The target is the protein component of ribonuclease P, the enzyme that trims the 5′ ends of precursor tRNAs, from a Planctomycetota bacterium. Its site spans an N-terminal helical stretch, the loop that follows, a strand and an arginine-rich helix.

Target sequence: MGSLSLIPPLRRWKEALLSDHRFPRSSRICRKSDFQVVFEHGVRCSTRHLRAVVHEAGRDESRLGLAVSRKVGNAVVRNRLKRRLREIFRCEKGASPCHRDMILIPRPGCSDLDFQSLKLQVVELLSRSVSSKASR

The starting design is an 86-residue minibinder with four helices: NDFKSDEEKLDFVLENFDELDNIFEKVFKENPELRRRLYKLQDAFGLHEYDILEAMYDFLMDYKEDPSKAEELVEEFISSLEDLLN

Every structure and every effect on binding described here comes from computation, not experiment.

## Candidate 1

What comes of F28->Y in binder helix 1 and Y50->V in helix 3?

Prediction: The calculation has no clear preference, so neither edit is kept. The binder's Y28 loses the contact phenylalanine makes with target P9. Its V50 rests on target F23, P24 and R28, where tyrosine meets only R28. The loss and gain may offset each other.

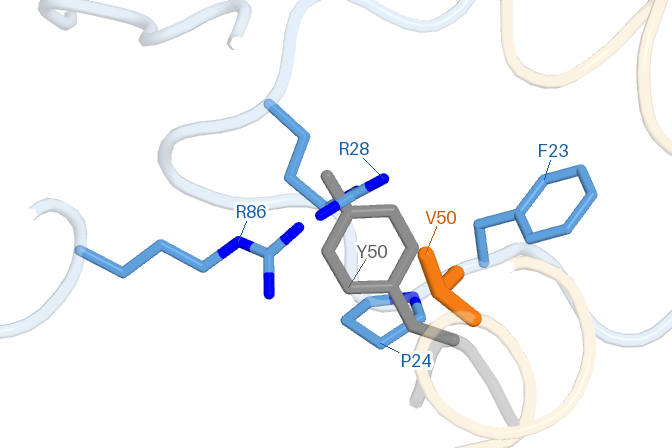
Y50->V beside target F23, P24, R28 and R86, with the old side chain gray, the new one orange and target residues blue. Dashes in these pictures mark polar contacts in a single prediction; a bond that most other predictions lack is treated as absent in the text.

## Candidate 2

How do F28->L in helix 1 and L38->V in helix 2 fare?

Prediction: They leave the design about level and are dropped. Binder L28 only grazes target P9, and the shorter V38 keeps P9 but no longer reaches target L10 and W13. The thinner packing does not explain the unchanged result.

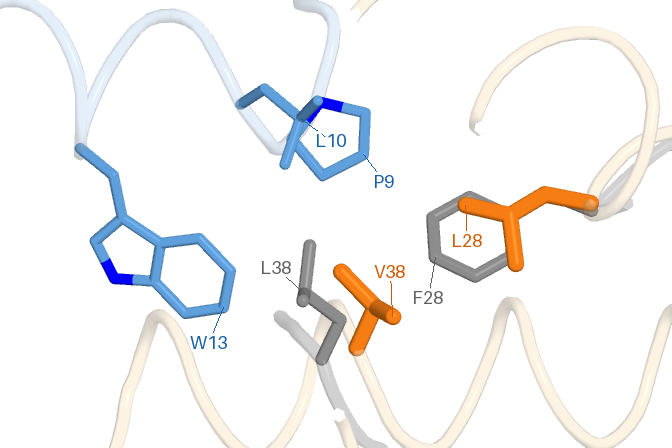
L38->V and F28->L near target P9, L10 and W13.

## Candidate 3

What follows from E8->W in helix 1 with L38->F in helix 2?

Prediction: The pair is disfavored by the calculation. Binder W8 still lies against target K32 but cannot form glutamate's salt bridge, a plausible cost. Binder F38 meets the same target P9, L10 and W13 as leucine, so its bulk brings no new partner.

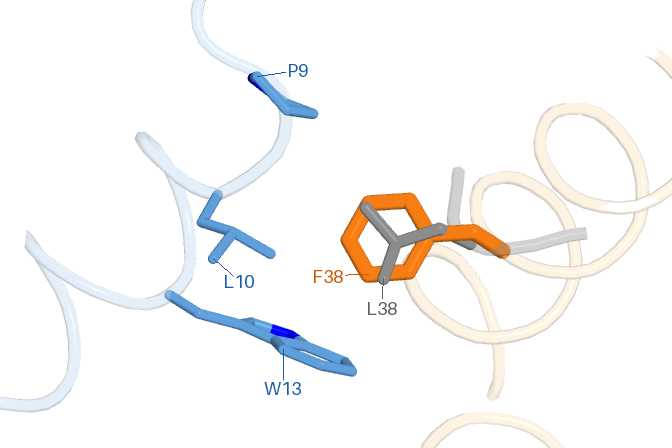
L38->F near target P9, L10 and W13.

## Candidate 4

How does the design respond to L20->K in helix 1 and E76->K in helix 4?

Prediction: The calculation strongly disfavors it and finds no reliable pose. Beforehand, binder L20 rests on target L10, and binder E76 on target N74. Putting charge into a hydrophobic contact could be costly, as could reversing a charge near a basic helix.

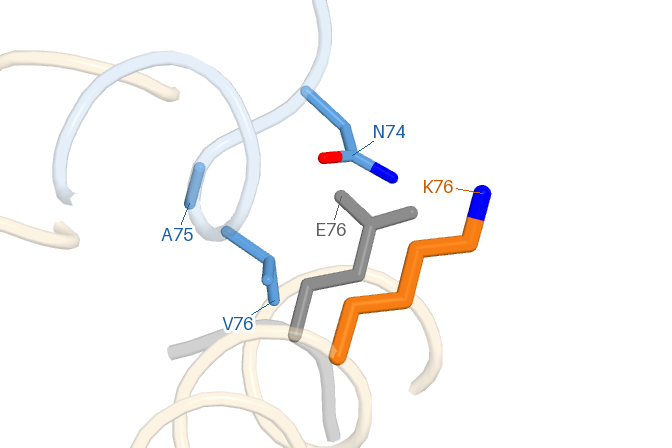
E76->K, overlaid on the earlier design's pose, near target N74, A75 and V76.

## Candidate 5

What is the effect of K4->Y in the N-terminal loop and E54->D in helix 3?

Prediction: This candidate is favored and becomes the best design so far, carrying both edits forward. Lysine has no stable partner, whereas binder Y4 lays its ring against target F35 and A67. The shorter binder D54 keeps a salt bridge to target K82 but loses those to R28 and R86. The new packing is the likelier benefit, though neither edit is tested alone.

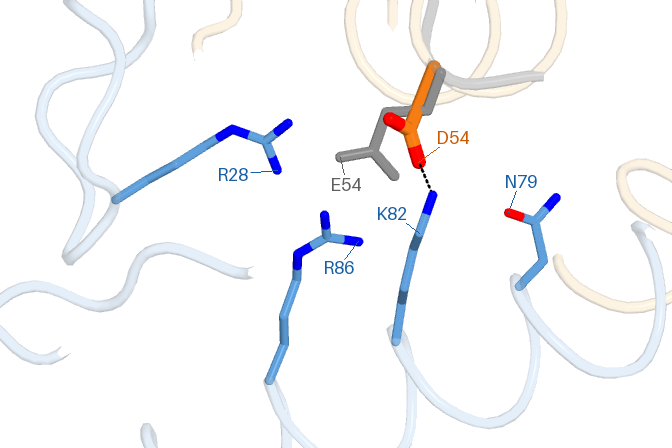
E54->D among target R28, N79, K82 and R86.

## Candidate 6

Where do D54->Y in helix 3 and L81->S in helix 4 lead?

Prediction: They are heavily disfavored, and the binder cannot be placed with confidence. The edits remove the acid paired with target K82 and a leucine resting on target W13. Either loss could matter.

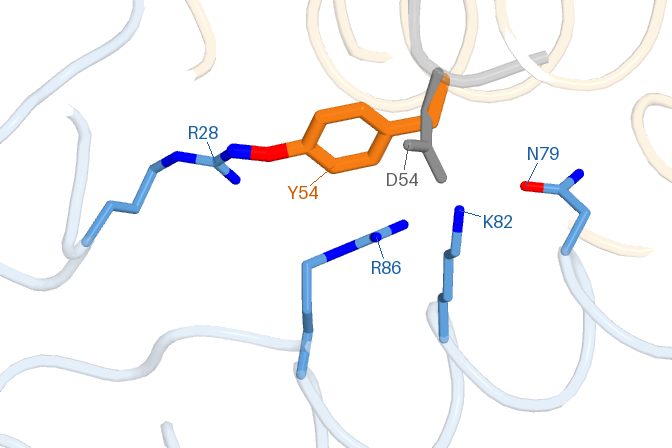
D54->Y with target R28, N79, K82 and R86.

## Candidate 7

What happens with Y4->W in the N-terminal loop and Q42->L in helix 2?

Prediction: The calculation disfavors the combination. Binder W4 loses tyrosine's hold on target F35 and A67, suggesting that not every aromatic ring fits there. Binder L42 packs against target P9, R12 and W13, but gives up glutamine's hydrogen bond to the P9 backbone.

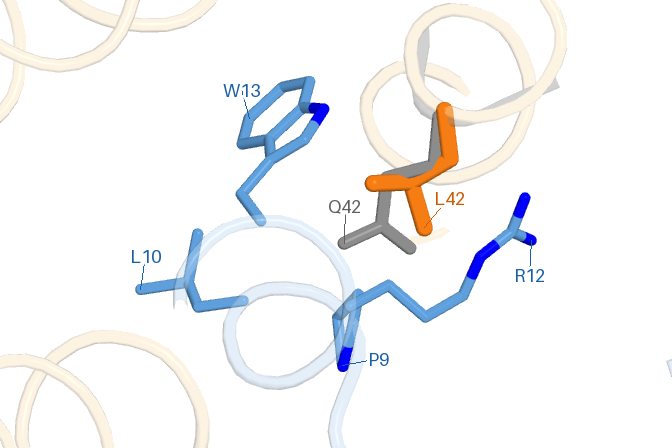
Q42->L beside target P9, L10, R12 and W13.

## Candidate 8

How do E7->D and L10->N, both in helix 1, affect the design?

Prediction: Together they are disfavored. Binder D7 keeps the backbone hydrogen bond with target C30 and touches R31, but loses the bond to the K32 backbone. Polar binder N10 scarcely reaches target L17, leucine's hydrophobic partner. Both changes plausibly loosen this helix's fit.

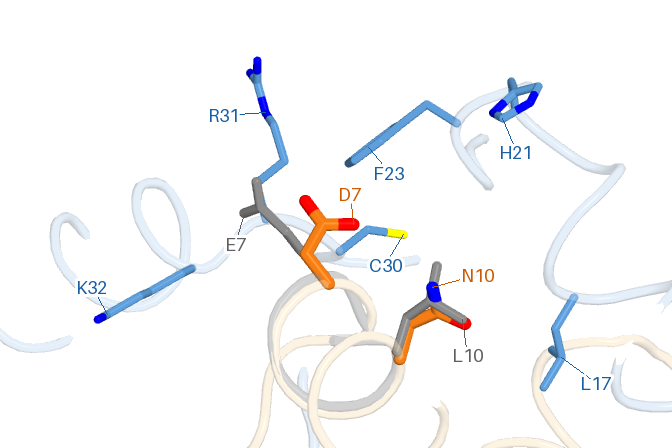
E7->D and L10->N near target L17, F23, C30, R31 and K32.

## Candidate 9

What do E8->Y and E25->Q in helix 1 produce?

Prediction: The result is strongly disfavored by the calculation. Binder Y8 loses glutamate's contact with target K32, while binder Q25 settles closer against target P9. Both aromatics tried at position 8 accompany setbacks, hinting that an acid suits the lysine better, but the contacts do not explain so large a drop.

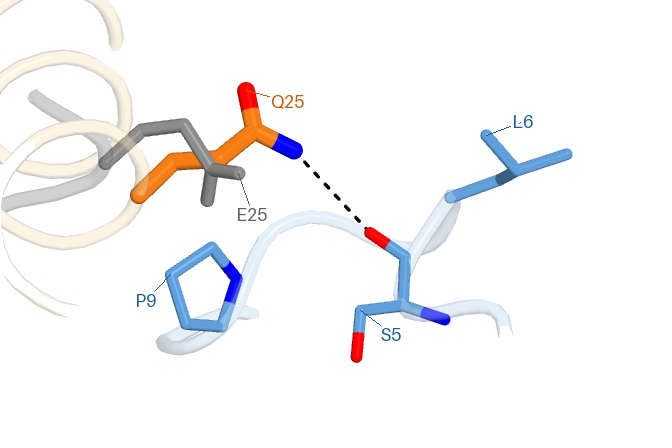
E25->Q near target S5, L6 and P9.

## Candidate 10

How does S5->E in the N-terminal loop fare alongside L10->H in helix 1?

Prediction: The calculation disfavors them by a wide margin, leaving the pose uncertain. The binder's small S5 nestles against target R31, K32 and F35, where glutamate may lack room despite its complementary charge. Histidine, like asparagine earlier, puts a polar group where binder L10 meets target L17.

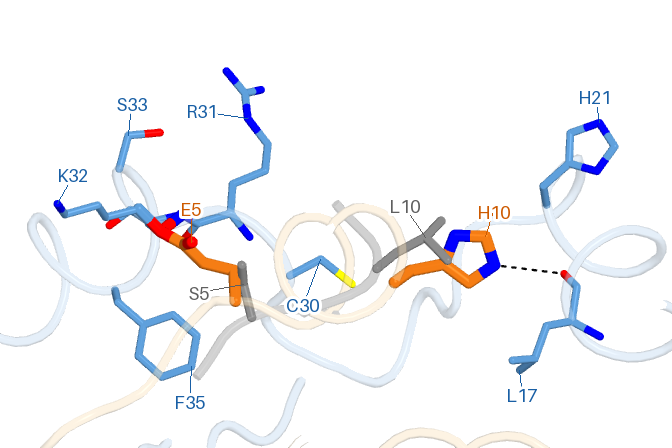
S5->E and L10->H near target L17, R31, K32 and F35.

## Candidate 11

What comes of L41->I in helix 2 and L84->W in helix 4?

Prediction: The candidate is neither favored nor disfavored, and is set aside. Binder I41 preserves leucine's hydrophobic contact with target W13. Binder W84 stays against target R83, although a backbone hydrogen bond to it disappears.

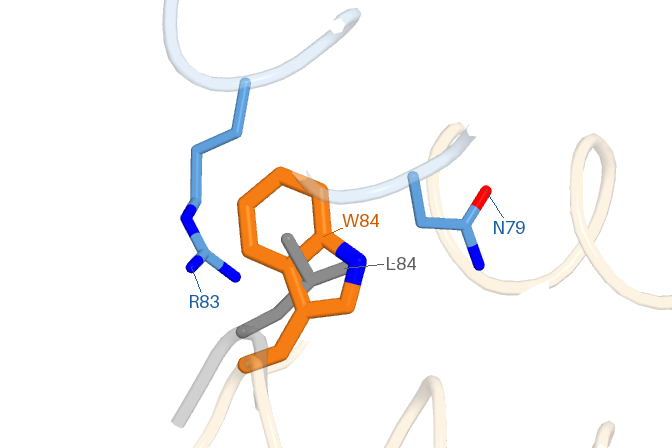
L84->W beside target N79 and R83.

## Candidate 12

What follows from Q42->S in helix 2 and S79->I in helix 4?

Prediction: Both are carried forward, as the calculation favors this candidate over the best design so far. Binder S42 gives up glutamine's contact with target W13 and bond to the P9 backbone, but packs against P9 and hydrogen-bonds to R12. Binder I79 covers target V76, which serine hardly touches. Helix 1 also finds new contacts with target S5, L6 and I7. A compact polar group and an added hydrophobic contact may both contribute.

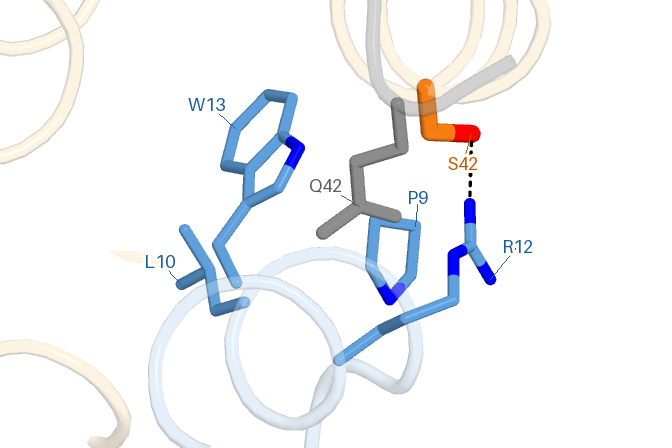
Q42->S beside target P9, L10, R12 and W13.

## Candidate 13

How does helix 4 take E76->M and S80->L?

Prediction: These edits are disfavored. Binder M76 and L80 each add target A75 to their contacts, but the backbone hydrogen bond between position 80 and target N79 goes, as does binder I79's packing on target V76. The larger hydrophobic groups may disturb the helix's seating.

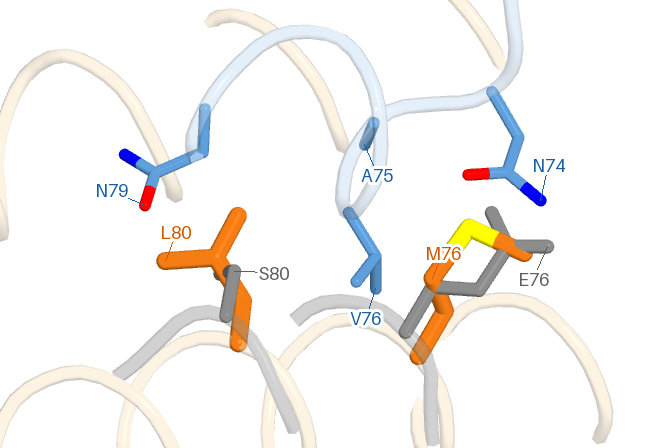
E76->M and S80->L near target N74, A75, V76 and N79.

## Candidate 14

What is the effect of D21->I in helix 1 with D58->S in helix 3?

Prediction: The calculation sees little difference, and the pair is not adopted. Binder I21 trades hydrogen bonds to target S5 and L6 for packing on target L10. Binder S58 gives up salt bridges to target R78 and K82, so these appear dispensable, or are offset by the new packing.

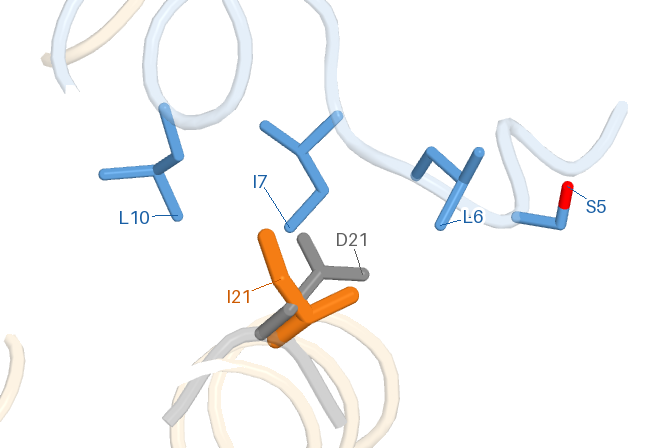
D21->I near target S5, L6, I7 and L10.

## Candidate 15

Where do D54->Y in helix 3 and S80->D in helix 4 leave the design?

Prediction: It is sharply disfavored, with no dependable pose. In the best design so far, binder D54 pairs with target R28 and R86, and binder S80 sits against target N79. Tyrosine at 54 again accompanies a lost pose, suggesting that this basic cluster wants an acid, though the other edit may share the blame.

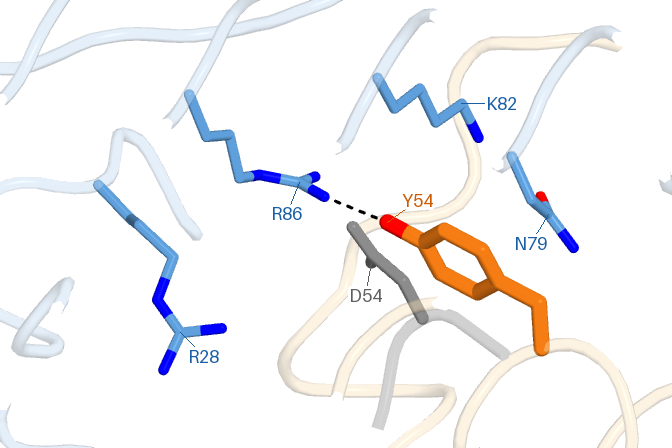
D54->Y among target R28, N79, K82 and R86.

## Candidate 16

What happens with D62->N in helix 3 and D83->R in helix 4?

Prediction: The calculation strongly disfavors the pair and cannot settle on a pose. Binder D62 and D83 had formed salt bridges with target R78 and R80, respectively. Neutralizing one acid and reversing the other probably spoils the charge match.

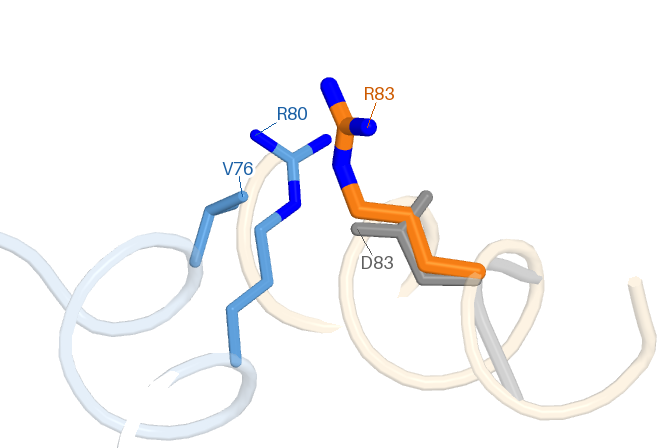
D83->R, overlaid on the earlier design's pose, near target V76 and R80.

## Candidate 17

How do D58->S and M61->E, both in helix 3, fare?

Prediction: The calculation favors them, and both join the best design so far. Binder S58 exchanges salt bridges to target R78 and K82 for a hydrogen bond to N79. Where methionine only brushes target R70, binder E61 packs against it and takes over the bridge to R78. Since D58->S brings no net gain in candidate 14, relocating the acid may be what helps, though the differing partner edits leave this open.

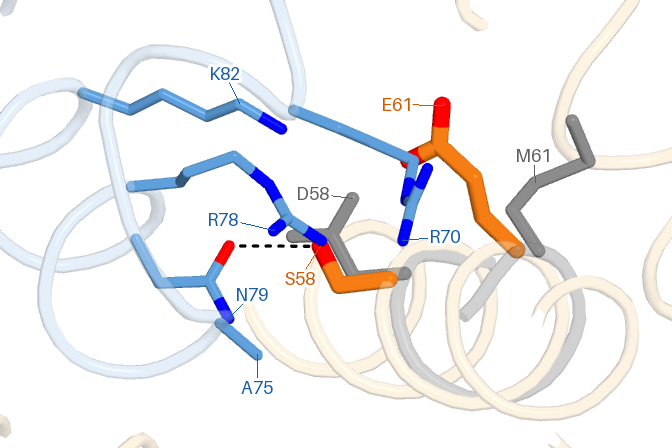
D58->S and M61->E among target R70, A75, R78, N79 and K82.

## Candidate 18

What do F77->Q and D83->Q in helix 4 produce?

Prediction: This candidate is heavily disfavored. Binder F77 rests on target L10 and W13, and glutamine abandons both, probably leaving a hydrophobic gap. Binder position 83 only skims target V76 and R83 either way, though it loses its charge. Farther off, binder Y4 slips from target F35 and A67.

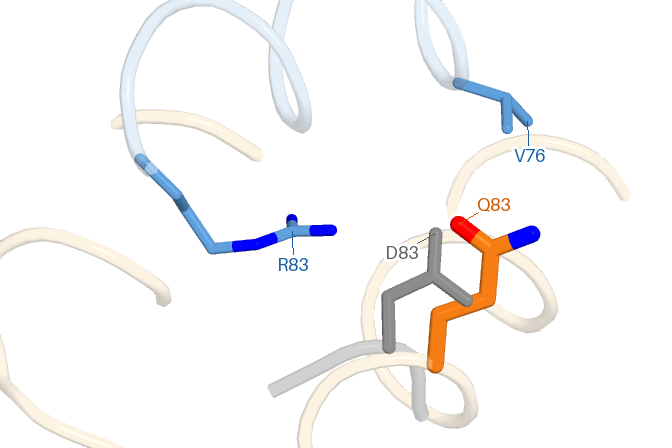
D83->Q near target V76 and R83.

## Candidate 19

What comes of Y4->M in the N-terminal loop and S58->D in helix 3?

Prediction: They are strongly disfavored by the calculation. Binder M4, like lysine and tryptophan, finds no lasting contact, losing target F35 and A67. Binder D58 regains target R78 and K82, but binder E61 loses its bridge to R78, so the two acids may compete for one arginine.

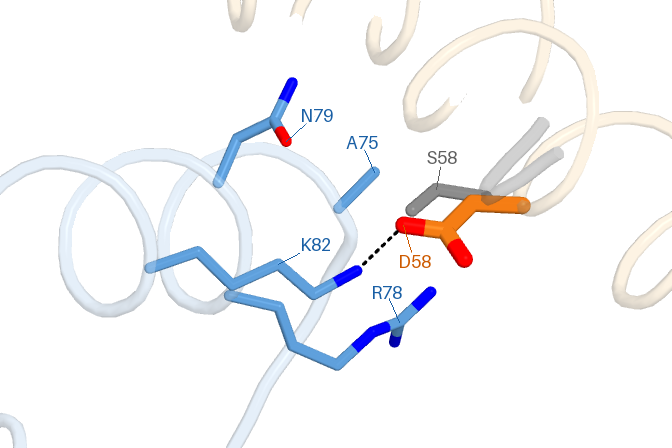
S58->D near target A75, R78, N79 and K82.

## The final design

Candidate 17 is the best overall, combining K4->Y, Q42->S, E54->D, D58->S, M61->E and S79->I. The calculation favors it greatly over the start and models its interface with confidence.

Final sequence: NDFYSDEEKLDFVLENFDELDNIFEKVFKENPELRRRLYKLSDAFGLHEYDILDAMYSFLEDYKEDPSKAEELVEEFIISLEDLLN

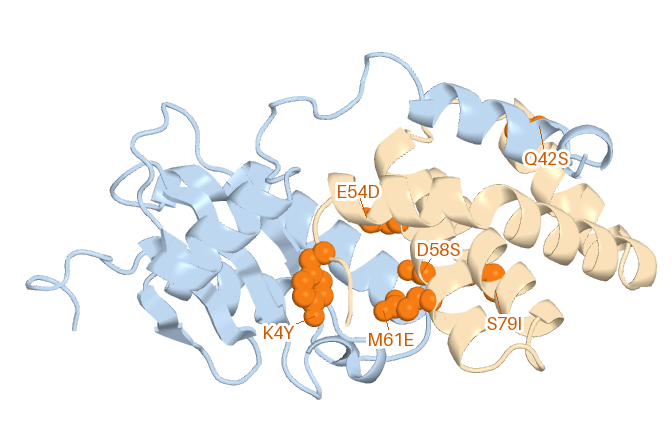
The whole final complex, with the target pale blue, the binder pale orange and side chains that differ from the start as orange spheres.

## What this target wants

Because edits come in pairs, preferences at single positions are inferences. The predictions favor hydrophobic cover for the target's N-terminal helix: binder L20, L38, F77 and L81 around target L10 and W13, and binder L10 against target L17. Two further contacts appear in favored candidates: binder Y4 on target F35 and A67, and binder I79 on target V76.

Along the basic surfaces, the predictions favor well-placed acids. Binder E8 faces target K32, binder D54 faces target K82 and R86, and binder E61, D62 and E65 engage target R70 and R78. Binder D6 and E7 add backbone hydrogen bonds with target C30. Serine suits the close contacts at binder positions 5, 42, 58 and 80.

The predictions argue against polar replacements in the hydrophobic patch, aromatics at binder 8 or 54, added positive charge at 76 or 83, larger side chains at 5 or 80, and replacing Y4 with tryptophan or methionine.